The target is a DUF1257 domain-containing protein from a marine sediment metagenome.

Target sequence: MSHYTSVKTKIYEDATLIEVLKEMGYEVSYETNMNNSWGGNRRVNFQIVIPNSDNIGFVRKAGERNFSMVVDWFGVKGVSRREFLPKVMREYSKRIVYRQARAMGYRVEQHVNKKDNSIRMVLRKR

Starting nanobody, numbered sequentially along the chain: QVQLQESGGGLVQAGGSLRLSCAASGRTSSIYAMGWFRQAPGKEREFVATILLDVGITYYTDSVKGRFTISRDNAKNTVYLQMNSLKPDDTAVYYCAAKVNSGGFGIYEGSIDYWGQGTQVTVSS

In silico complex, binder last:
């Protein structure tokens, strides 16, 4: 039985997304067919390989700027449904803003609050 | 469309504090980031602070670091700018700004999709 869902994201850079996923410790596969444990299939641009689990995929459909995450949470093990995408978005957003600020001539100071892990960036113009 | 309403501006002595609020209304679910720019007399409008609403990451221009804090209340579609240790150089019209596009993060005014009408902050010595 397949319960694939597709979640729209604001992620548009495939290279940055892949870097984030690898930094989080995931193996990235470029196999475009993603199968779940119950015979469901989805076409994706790439997927993360989760040991002893169904995978999580990412797809950008023709005419769309941004990726969607494709997942059957019933078949995913060892990955938090509530925390996975928020963590991906946090790390992705951090990298994008750092690069955009640098491209606009800013130097970036990053400060992480140890108590709540909130991120504050200070942008210094040259 | 999105509408932004600032409040909390006023006159304060140097060393004092003010808290600005910006409430968003309309199609607020598409808002990616909200923040503040300011324009002093005779100067260009400049970036002050931004918060990414979904992830809570904050960005500040260096002249306000340690003195200003941007925060959010997503349930009310409102952001706040707590301004401490105010200096006469902070005197400006403060504009709330919102970016709705999924195409990255703008810290320059040309990338902003919606603006408030502004609220005056005046810091006397």
């Amino acid at each position: 039985m397949s319960h694939y869902t597709s979640v729209k994201t604001k992620i548009y850079e495939d290279a940055t997304l892949i870097e984030v996923l690898k930094e989080m410790g995931y193996e990235v596969s470029y196999e475009t067919n993603m199968n779940n444990s119950w015979g469901g299939n989805r076409r994706v641009n790439f997927q993360i390989v989760i040991p002893n689990s169904d995978n999580i995929g990412f797809v950008r459909k023709a005419g769309e700027r941004n990726f969607s995450m494709v997942v059957d949470w019933f078949g995913v093990k060892g990955v938090s449904r509530r925390e996975f995408l928020p963590k991906v978005m946090r790390e992705y957003s951090k990298r994008i803003v750092y690069r955009q600020a640098r491209a606009m001539g800013y130097r970036v100071e990053q400060h992480v609050n140890k108590k709540d892990n909130s991120i504050r960036m200070v942008l210094r113009k040259r | 469309q999105v509408q932004l309403q600032e409040s909390g501006g006023g006159l304060v002595q140097a060393g004092g504090s003010l808290r600005l609020s910006c409430a968003a209304s309309g199609r607020t679910s598409s808002i990616y980031a909200m923040g503040w720019f300011r324009q002093a007399p005779g100067k260009e409008r400049e970036f002050v602070a931004t918060i990414l609403l979904d992830v809570g990451i904050t960005y500040y221009t260096d002249s306000v670091k340690g003195r200003f804090t941007i925060s959010r209340d997503n349930a009310k579609n409102t952001v706040y700018l707590q301004m401490n240790s105010l200096k006469p150089d902070d005197t400006a019209v403060y504009y709330c700004a919102a970016k709705v596009n999924s195409g990255g993060f703008g810290i320059y005014e040309g990338s902003i999709d919606y603006w408030g009408q502004g609220t005056q902050v005046t810091v006397s010595s």

All structures and rankings here come from computed predictions, and none from measured binding.

The first variant changed the binder's Tyr59 to Arg in CDR2, where the tyrosine rested against the target's Val97 and Met121. It ranked far worse than its parent, the starting design. No reliable binding mode was predicted, probably because a charged side chain is costly to bury between nonpolar residues.

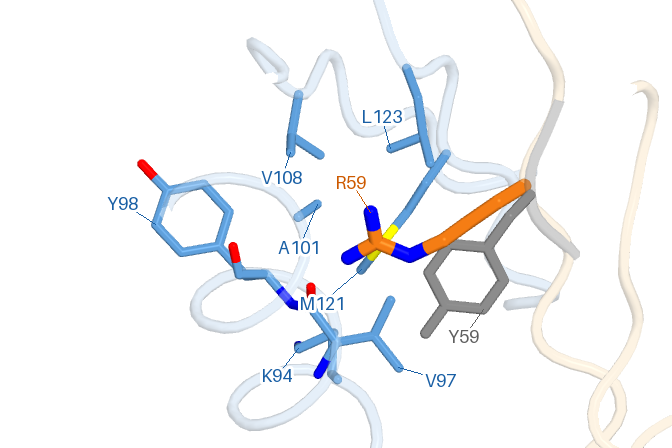
Tyr59 to Arg, overlaid on the parent's pose near target Val97 and Met121, with the old side chain in gray, the new one in orange and target residues in blue. Throughout, dashed lines are the polar contacts of just the one model drawn; the text follows the consensus of the predictions, so the two can differ.

Tyr59 to Trp placed a larger aromatic residue at the same site beside target Val97 and Met121. This variant was inferior by the score, and its placement on the target was also uncertain. Hydrophobic character alone was evidently not enough, and the indole may have been the wrong size or shape for the space.

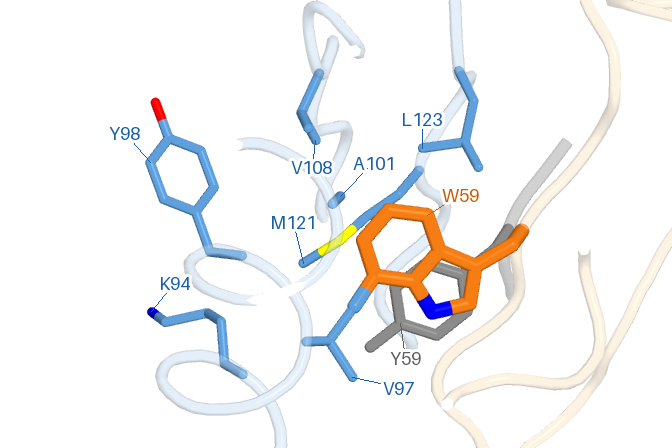
Tyr59 to Trp, with target Val97, Tyr98, Met121 and Leu123.

In CDR3, the substitution Ile107 to Glu replaced a side chain that lay against the target's Ala101, Met104, Tyr106 and Leu123. The variant ranked worse and gave no dependable model of the complex. A carboxylate on this hydrophobic patch would probably give up water without finding a compensating charge.

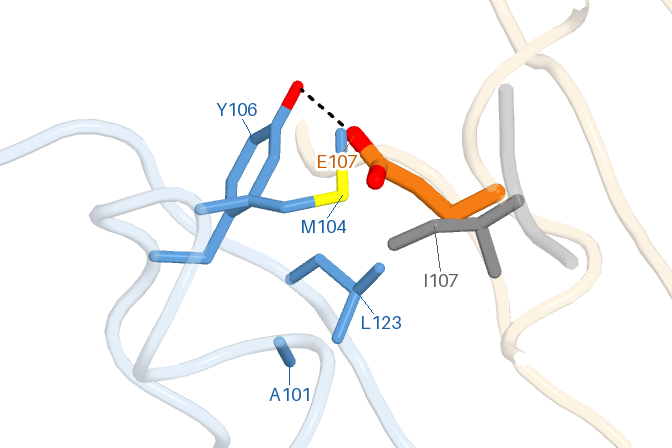
Ile107 to Glu, with target Ala101, Met104, Tyr106 and Leu123.

Gly104 to Tyr added a side chain at a CDR3 position that only grazed target Ile96 and Gln100. The ranking was essentially unchanged, and the parent was kept. The tyrosine leaned on target Gln100, but binder Phe47 lost contact with target Leu123, and binder Thr58 lost a hydrogen bond to the backbone of target Ile119. Gains and losses may have cancelled.

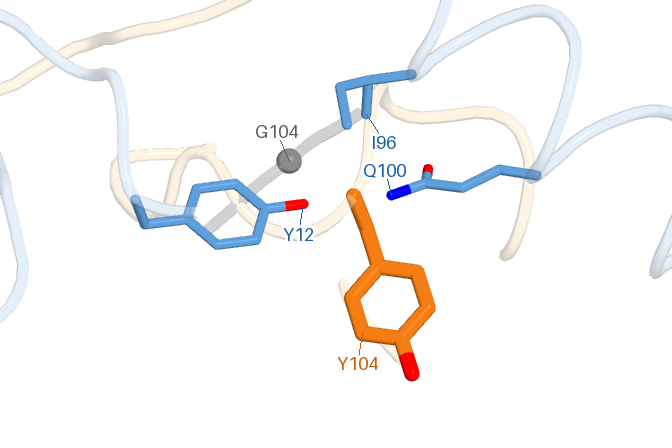
Gly104 to Tyr, with target Tyr12, Ile96 and Gln100.

Next door, Gly103 to Ser altered a binder residue that just brushed the target's Tyr12. Superior by the score, this variant became the parent. The serine sat against Tyr12, and its backbone hydrogen-bonded to target Gln100. Binder Ser102 gained a hydrogen bond to the Tyr12 backbone and binder Phe105 reached target Ala101, although binder Ile57 left target Arg90. A small side chain in place of flexible glycine may have settled CDR3 against the target.

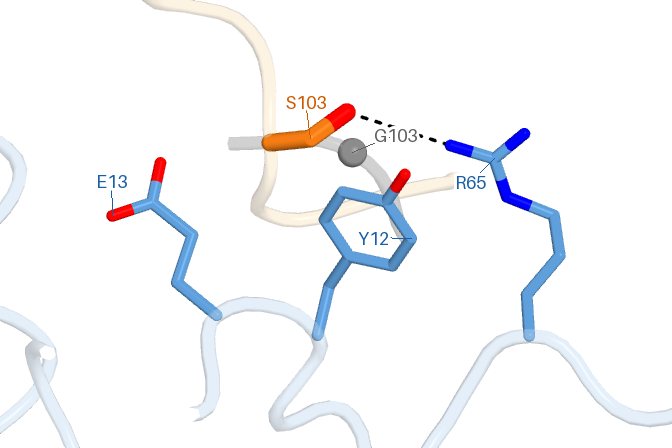
Gly103 to Ser, with target Tyr12, Glu13 and Arg65.

Leu52 to Val shortened a CDR2 residue in contact with target Ser93. The variant ranked level with the parent and was not carried forward. Valine still met Ser93. Elsewhere, binder Asp62 gained contact with target Val122, while binder Ile57 and Phe105 drew away from target Met121 and Val97, respectively. Either aliphatic residue appeared adequate here.

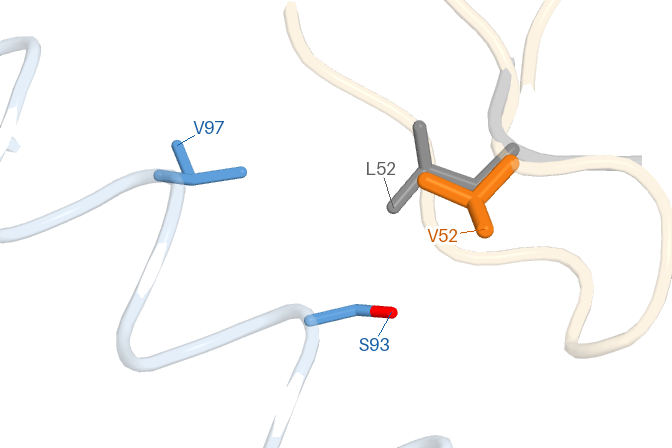
Leu52 to Val, with target Ser93 and Val97.

Phe105 to Ser removed a CDR3 ring that touched the target's Val97, Gln100, Ala101 and Leu123, at a position whose backbone hydrogen-bonded to Gln100. The result ranked worse. Serine kept the backbone bond and the Val97 contact and added a hydrogen bond to Gln100, but it no longer reached Ala101 or Leu123. The new polar interaction apparently could not repay the loss of buried nonpolar surface.

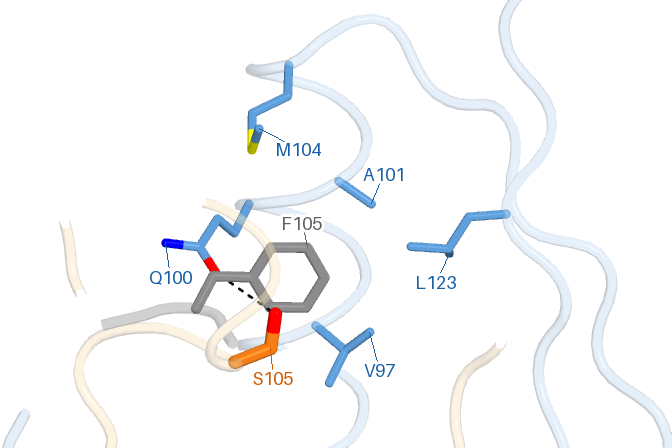
Phe105 to Ser, with target Val97, Gln100, Ala101 and Leu123.

Phe105 to Met tested a flexible, nonpolar side chain in place of the same ring. It was about equal by the score, so the parent stayed. Methionine preserved the ring's contacts and the backbone bond, which suggested that aromaticity was dispensable. Farther away, binder Ser29 and Tyr32 lost their hydrogen bonds to target Lys10 and Ser93, respectively, and binder Ile57 lost contact with target Met121.

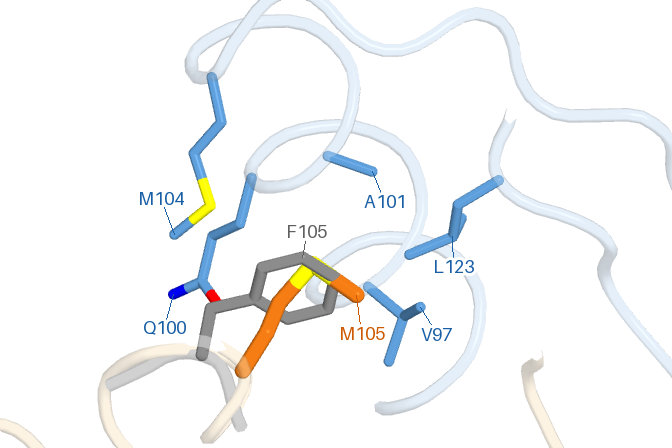
Phe105 to Met, with target Val97, Gln100, Ala101 and Leu123.

Back in CDR2, Ile57 to Phe replaced a residue nestled against the target's strand residues Ile119 and Met121. The variant was far inferior by the score, and the prediction failed to settle on a trustworthy complex. The rigid ring may have crowded the site and disturbed the backbone hydrogen bonds that neighboring binder Thr58 made with that strand.

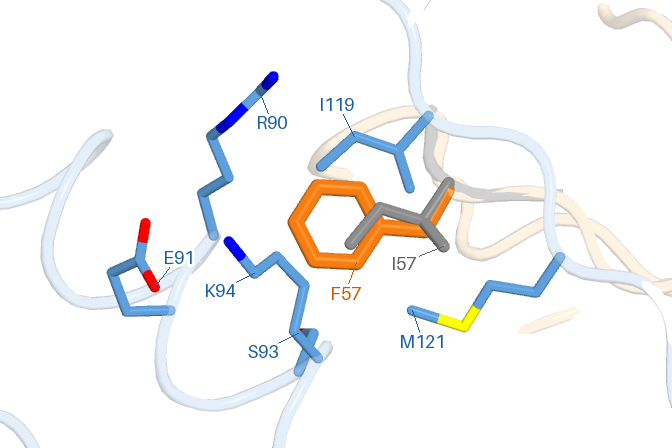
Ile57 to Phe, overlaid on the parent's pose, with target Arg90, Ser93, Lys94, Ile119 and Met121.

Ser30 to Gly trimmed a CDR1 residue that had only slight contact with target Lys10. It ranked worse than the parent. Glycine remained at the fringe of Lys10, but binder Ser29 lost its backbone hydrogen bond to that lysine, and binder Ser102 lost its bonds to target Tyr12 and Tyr92. A more flexible CDR1 may have loosened this edge of the interface, though the local contact explained little.

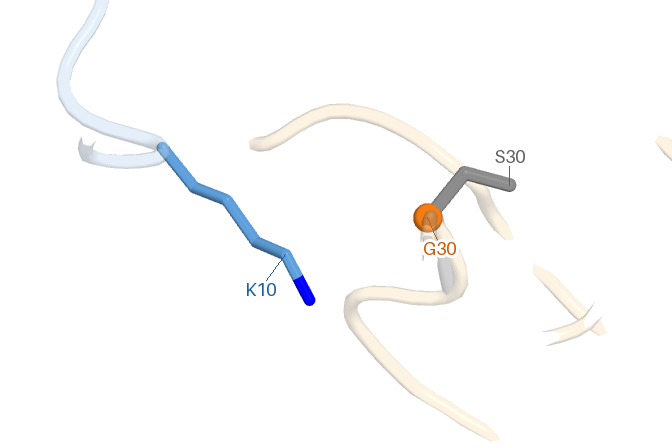
Ser30 to Gly, with target Lys10.

Gly104 to Leu returned to the CDR3 glycine, which in this parent only skimmed target Gln100. The score hardly moved, and the substitution was left behind. Leucine made similarly little contact. Binder Asp62 gained target Val122, while the binder's Ser29 and Tyr32 hydrogen bonds and its Ile57 contact with target Met121 disappeared. Together with the tyrosine variant, this suggested a position with room for bulk but little to gain from it.

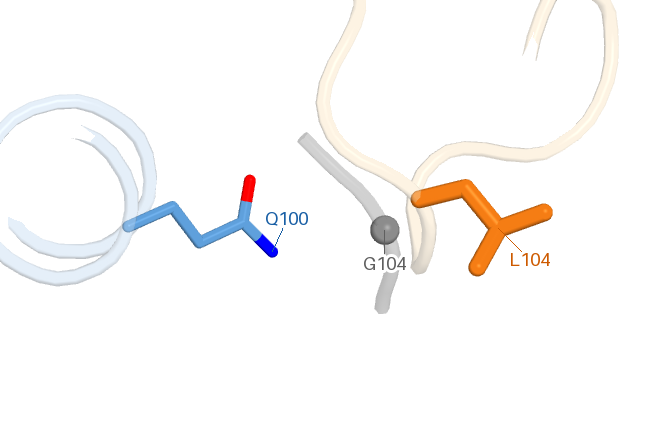
Gly104 to Leu, with target Gln100.

Val55 to Ile lengthened a CDR2 side chain that lay against Met89 and Arg90 on the target's helix. By the score, the variant was inferior. Isoleucine kept Met89 but lost Arg90, so the extra carbon may have shifted the residue out of a close fit.

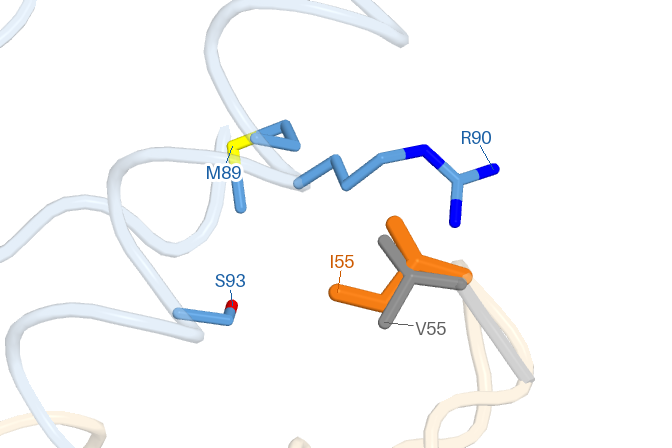
Val55 to Ile, with target Met89, Arg90 and Ser93.

In CDR3, Tyr108 to Ile exchanged an aromatic residue resting on target Met104 for a branched aliphatic one. This variant ranked better and became the parent, with Ser103 retained. Isoleucine still touched Met104, binder Phe105 now reached it too, and binder Asp62 gained target Val122. The smaller side chain may have let the loop close more snugly around the methionine. The gain came even though binder Ser29 and Tyr32 let go of target Lys10 and Tyr32 lost its bond to target Ser93.

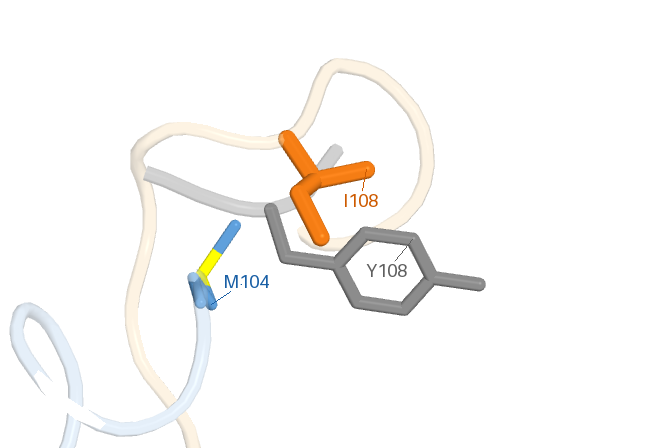
Tyr108 to Ile, with target Met104.

Ile107 to Leu moved the branch point of a binder side chain that contacted target Met104, Tyr106 and Leu123. The variant ranked worse. Leucine kept those partners and added target Ala101, and the binder's Ser29 and Tyr32 contacts returned, but binder Phe105 lost target Met104. Isoleucine's shape may have suited the loop better, and a longer list of contacts did not mean a better rank.

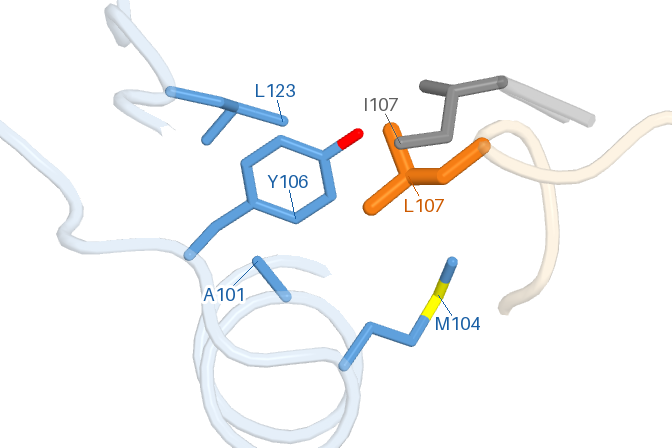
Ile107 to Leu, with target Ala101, Met104, Tyr106 and Leu123.

Asp54 to Gly removed a CDR2 carboxylate that formed a salt bridge with the target's Lys10. The variant ranked far worse. Glycine made no persistent contact with the target. Both the lost charge pairing and the added freedom of the loop could have contributed.

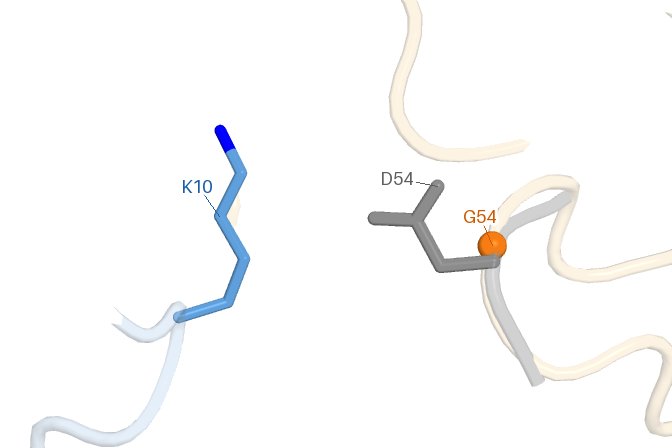
Asp54 to Gly, with target Lys10.

Asp54 to Trp put a large aromatic group in place of the same partner of target Lys10. This too was far inferior by the score. Tryptophan spread across target Lys10, Ile11, Met89 and Tyr92, and binder Phe105 regained a backbone bond to target Gln100. Binder Ile57 shifted toward target Met121 and away from Ser93 and Lys94. Since neither a tiny nor a bulky neutral residue served, the aspartate's charge or its influence on the loop's shape probably mattered.

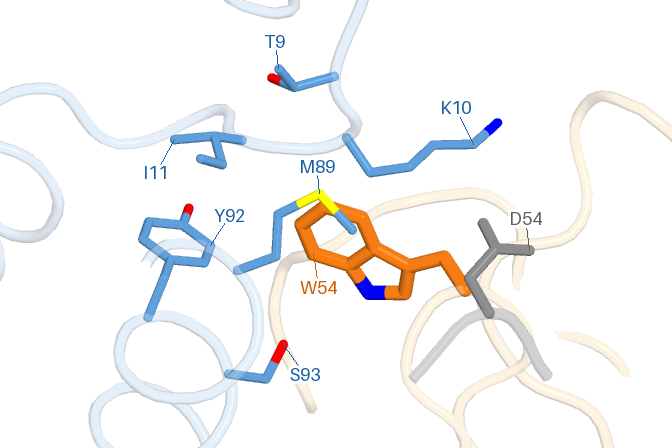
Asp54 to Trp, with target Lys10, Ile11, Met89 and Tyr92.

Ser103 to Pro changed the CDR3 serine that lay against target Tyr12. It fell far below the parent in the ranking. Proline still touched Tyr12, binder Phe105 lost target Met104 but regained its backbone bond to Gln100, and binder Ile107 gained target Ala101. These shifts did not account for so large a drop. Proline restricts the backbone and has neither an amide hydrogen nor a hydroxyl, so it may have constrained the loop in an unsuitable way.

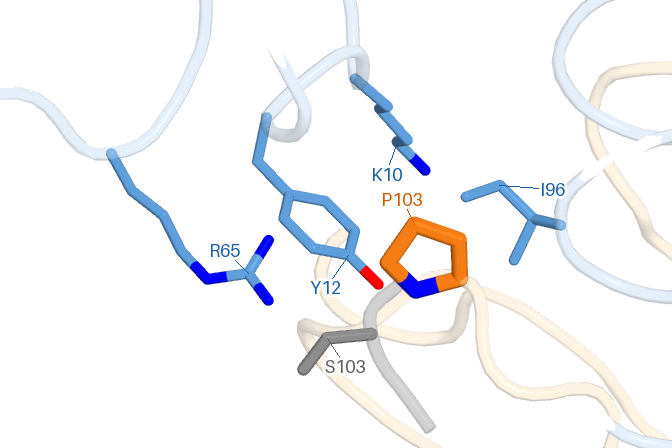
Ser103 to Pro, with target Lys10, Tyr12, Arg65 and Ile96.

Phe105 to Leu replaced the CDR3 ring that, in this parent, touched target Val97, Gln100, Ala101, Met104 and Leu123. The variant was superior by the score and was kept. Leucine contacted only Val97, Gln100 and Ala101. Binder Ile108 lost target Met104, and binder Asp54 lost its salt bridge to target Lys10, so that bridge was not indispensable in every design. These losses did not explain the gain, but a compact side chain may have fitted the helix better while supplying the nonpolar surface that serine lacked.

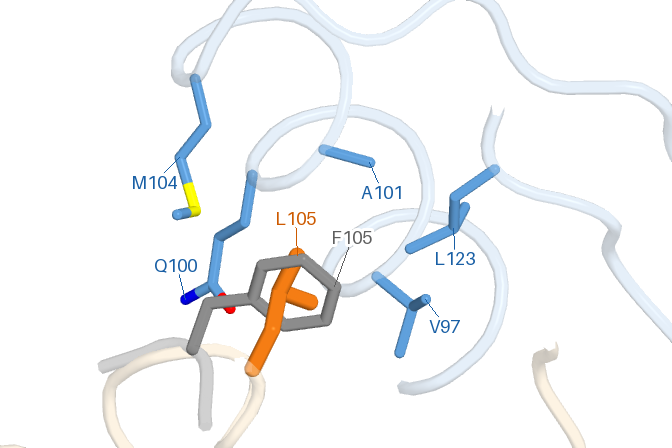
Phe105 to Leu, with target Val97, Gln100, Ala101, Met104 and Leu123.

That variant was the best overall. It combined Gly103 to Ser, Tyr108 to Ile and Phe105 to Leu, all in CDR3, and it ranked far better than the starting design, with a confidently predicted interface.

Final sequence: QVQLQESGGGLVQAGGSLRLSCAASGRTSSIYAMGWFRQAPGKEREFVATILLDVGITYYTDSVKGRFTISRDNAKNTVYLQMNSLKPDDTAVYYCAAKVNSSGLGIIEGSIDYWGQGTQVTVSS

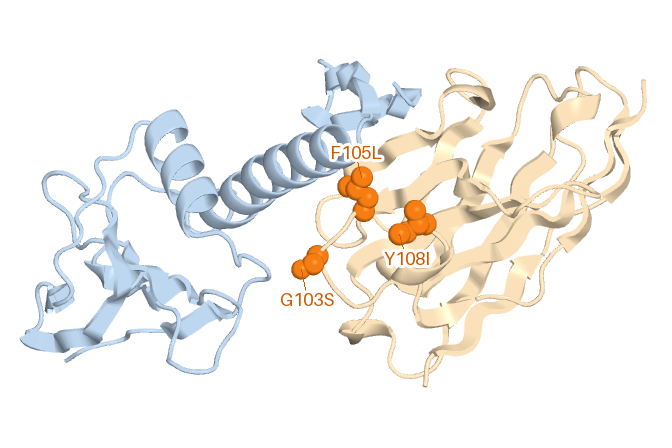
The final complex, with the target in pale blue, the binder in pale orange and the side chains that differ from the start as orange spheres.

The predictions favored a binder that paired with the target's exposed strand and covered the adjacent helix. Binder Thr58, Tyr60 and Asp62 made backbone hydrogen bonds along target Ile119, Met121 and Leu123. Framework charges flanked this pairing, with binder Asp62 bridging to target Arg124 and binder Lys65 to target Glu109, although these positions were never varied.

In CDR2, the predictions favored closely sized side chains: Val55 against target Met89 and Arg90, Ile57 against target Ser93, Lys94 and Ile119, and Tyr59 against target Val97, Met121 and Leu123. Aspartate was preferred at binder position 54, even without its salt bridge in the final model.

In CDR3, they favored small polar residues beside branched hydrophobic ones. Binder Ser102 and Ser103 hydrogen-bonded to target Arg65, and the backbone of binder Gly104 to target Gln100. Binder Leu105 covered target Val97, Gln100 and Ala101, binder Ile107 covered target Met104, Tyr106 and Leu123, and isoleucine was preferred to tyrosine at binder position 108.

The changes to avoid, by these predictions, were charge at binder positions 59 and 107, extra bulk at 54, 55, 57 and 59, glycine at 30 and 54, proline at 103, a small polar residue at 105, and even the conservative swap to leucine at 107.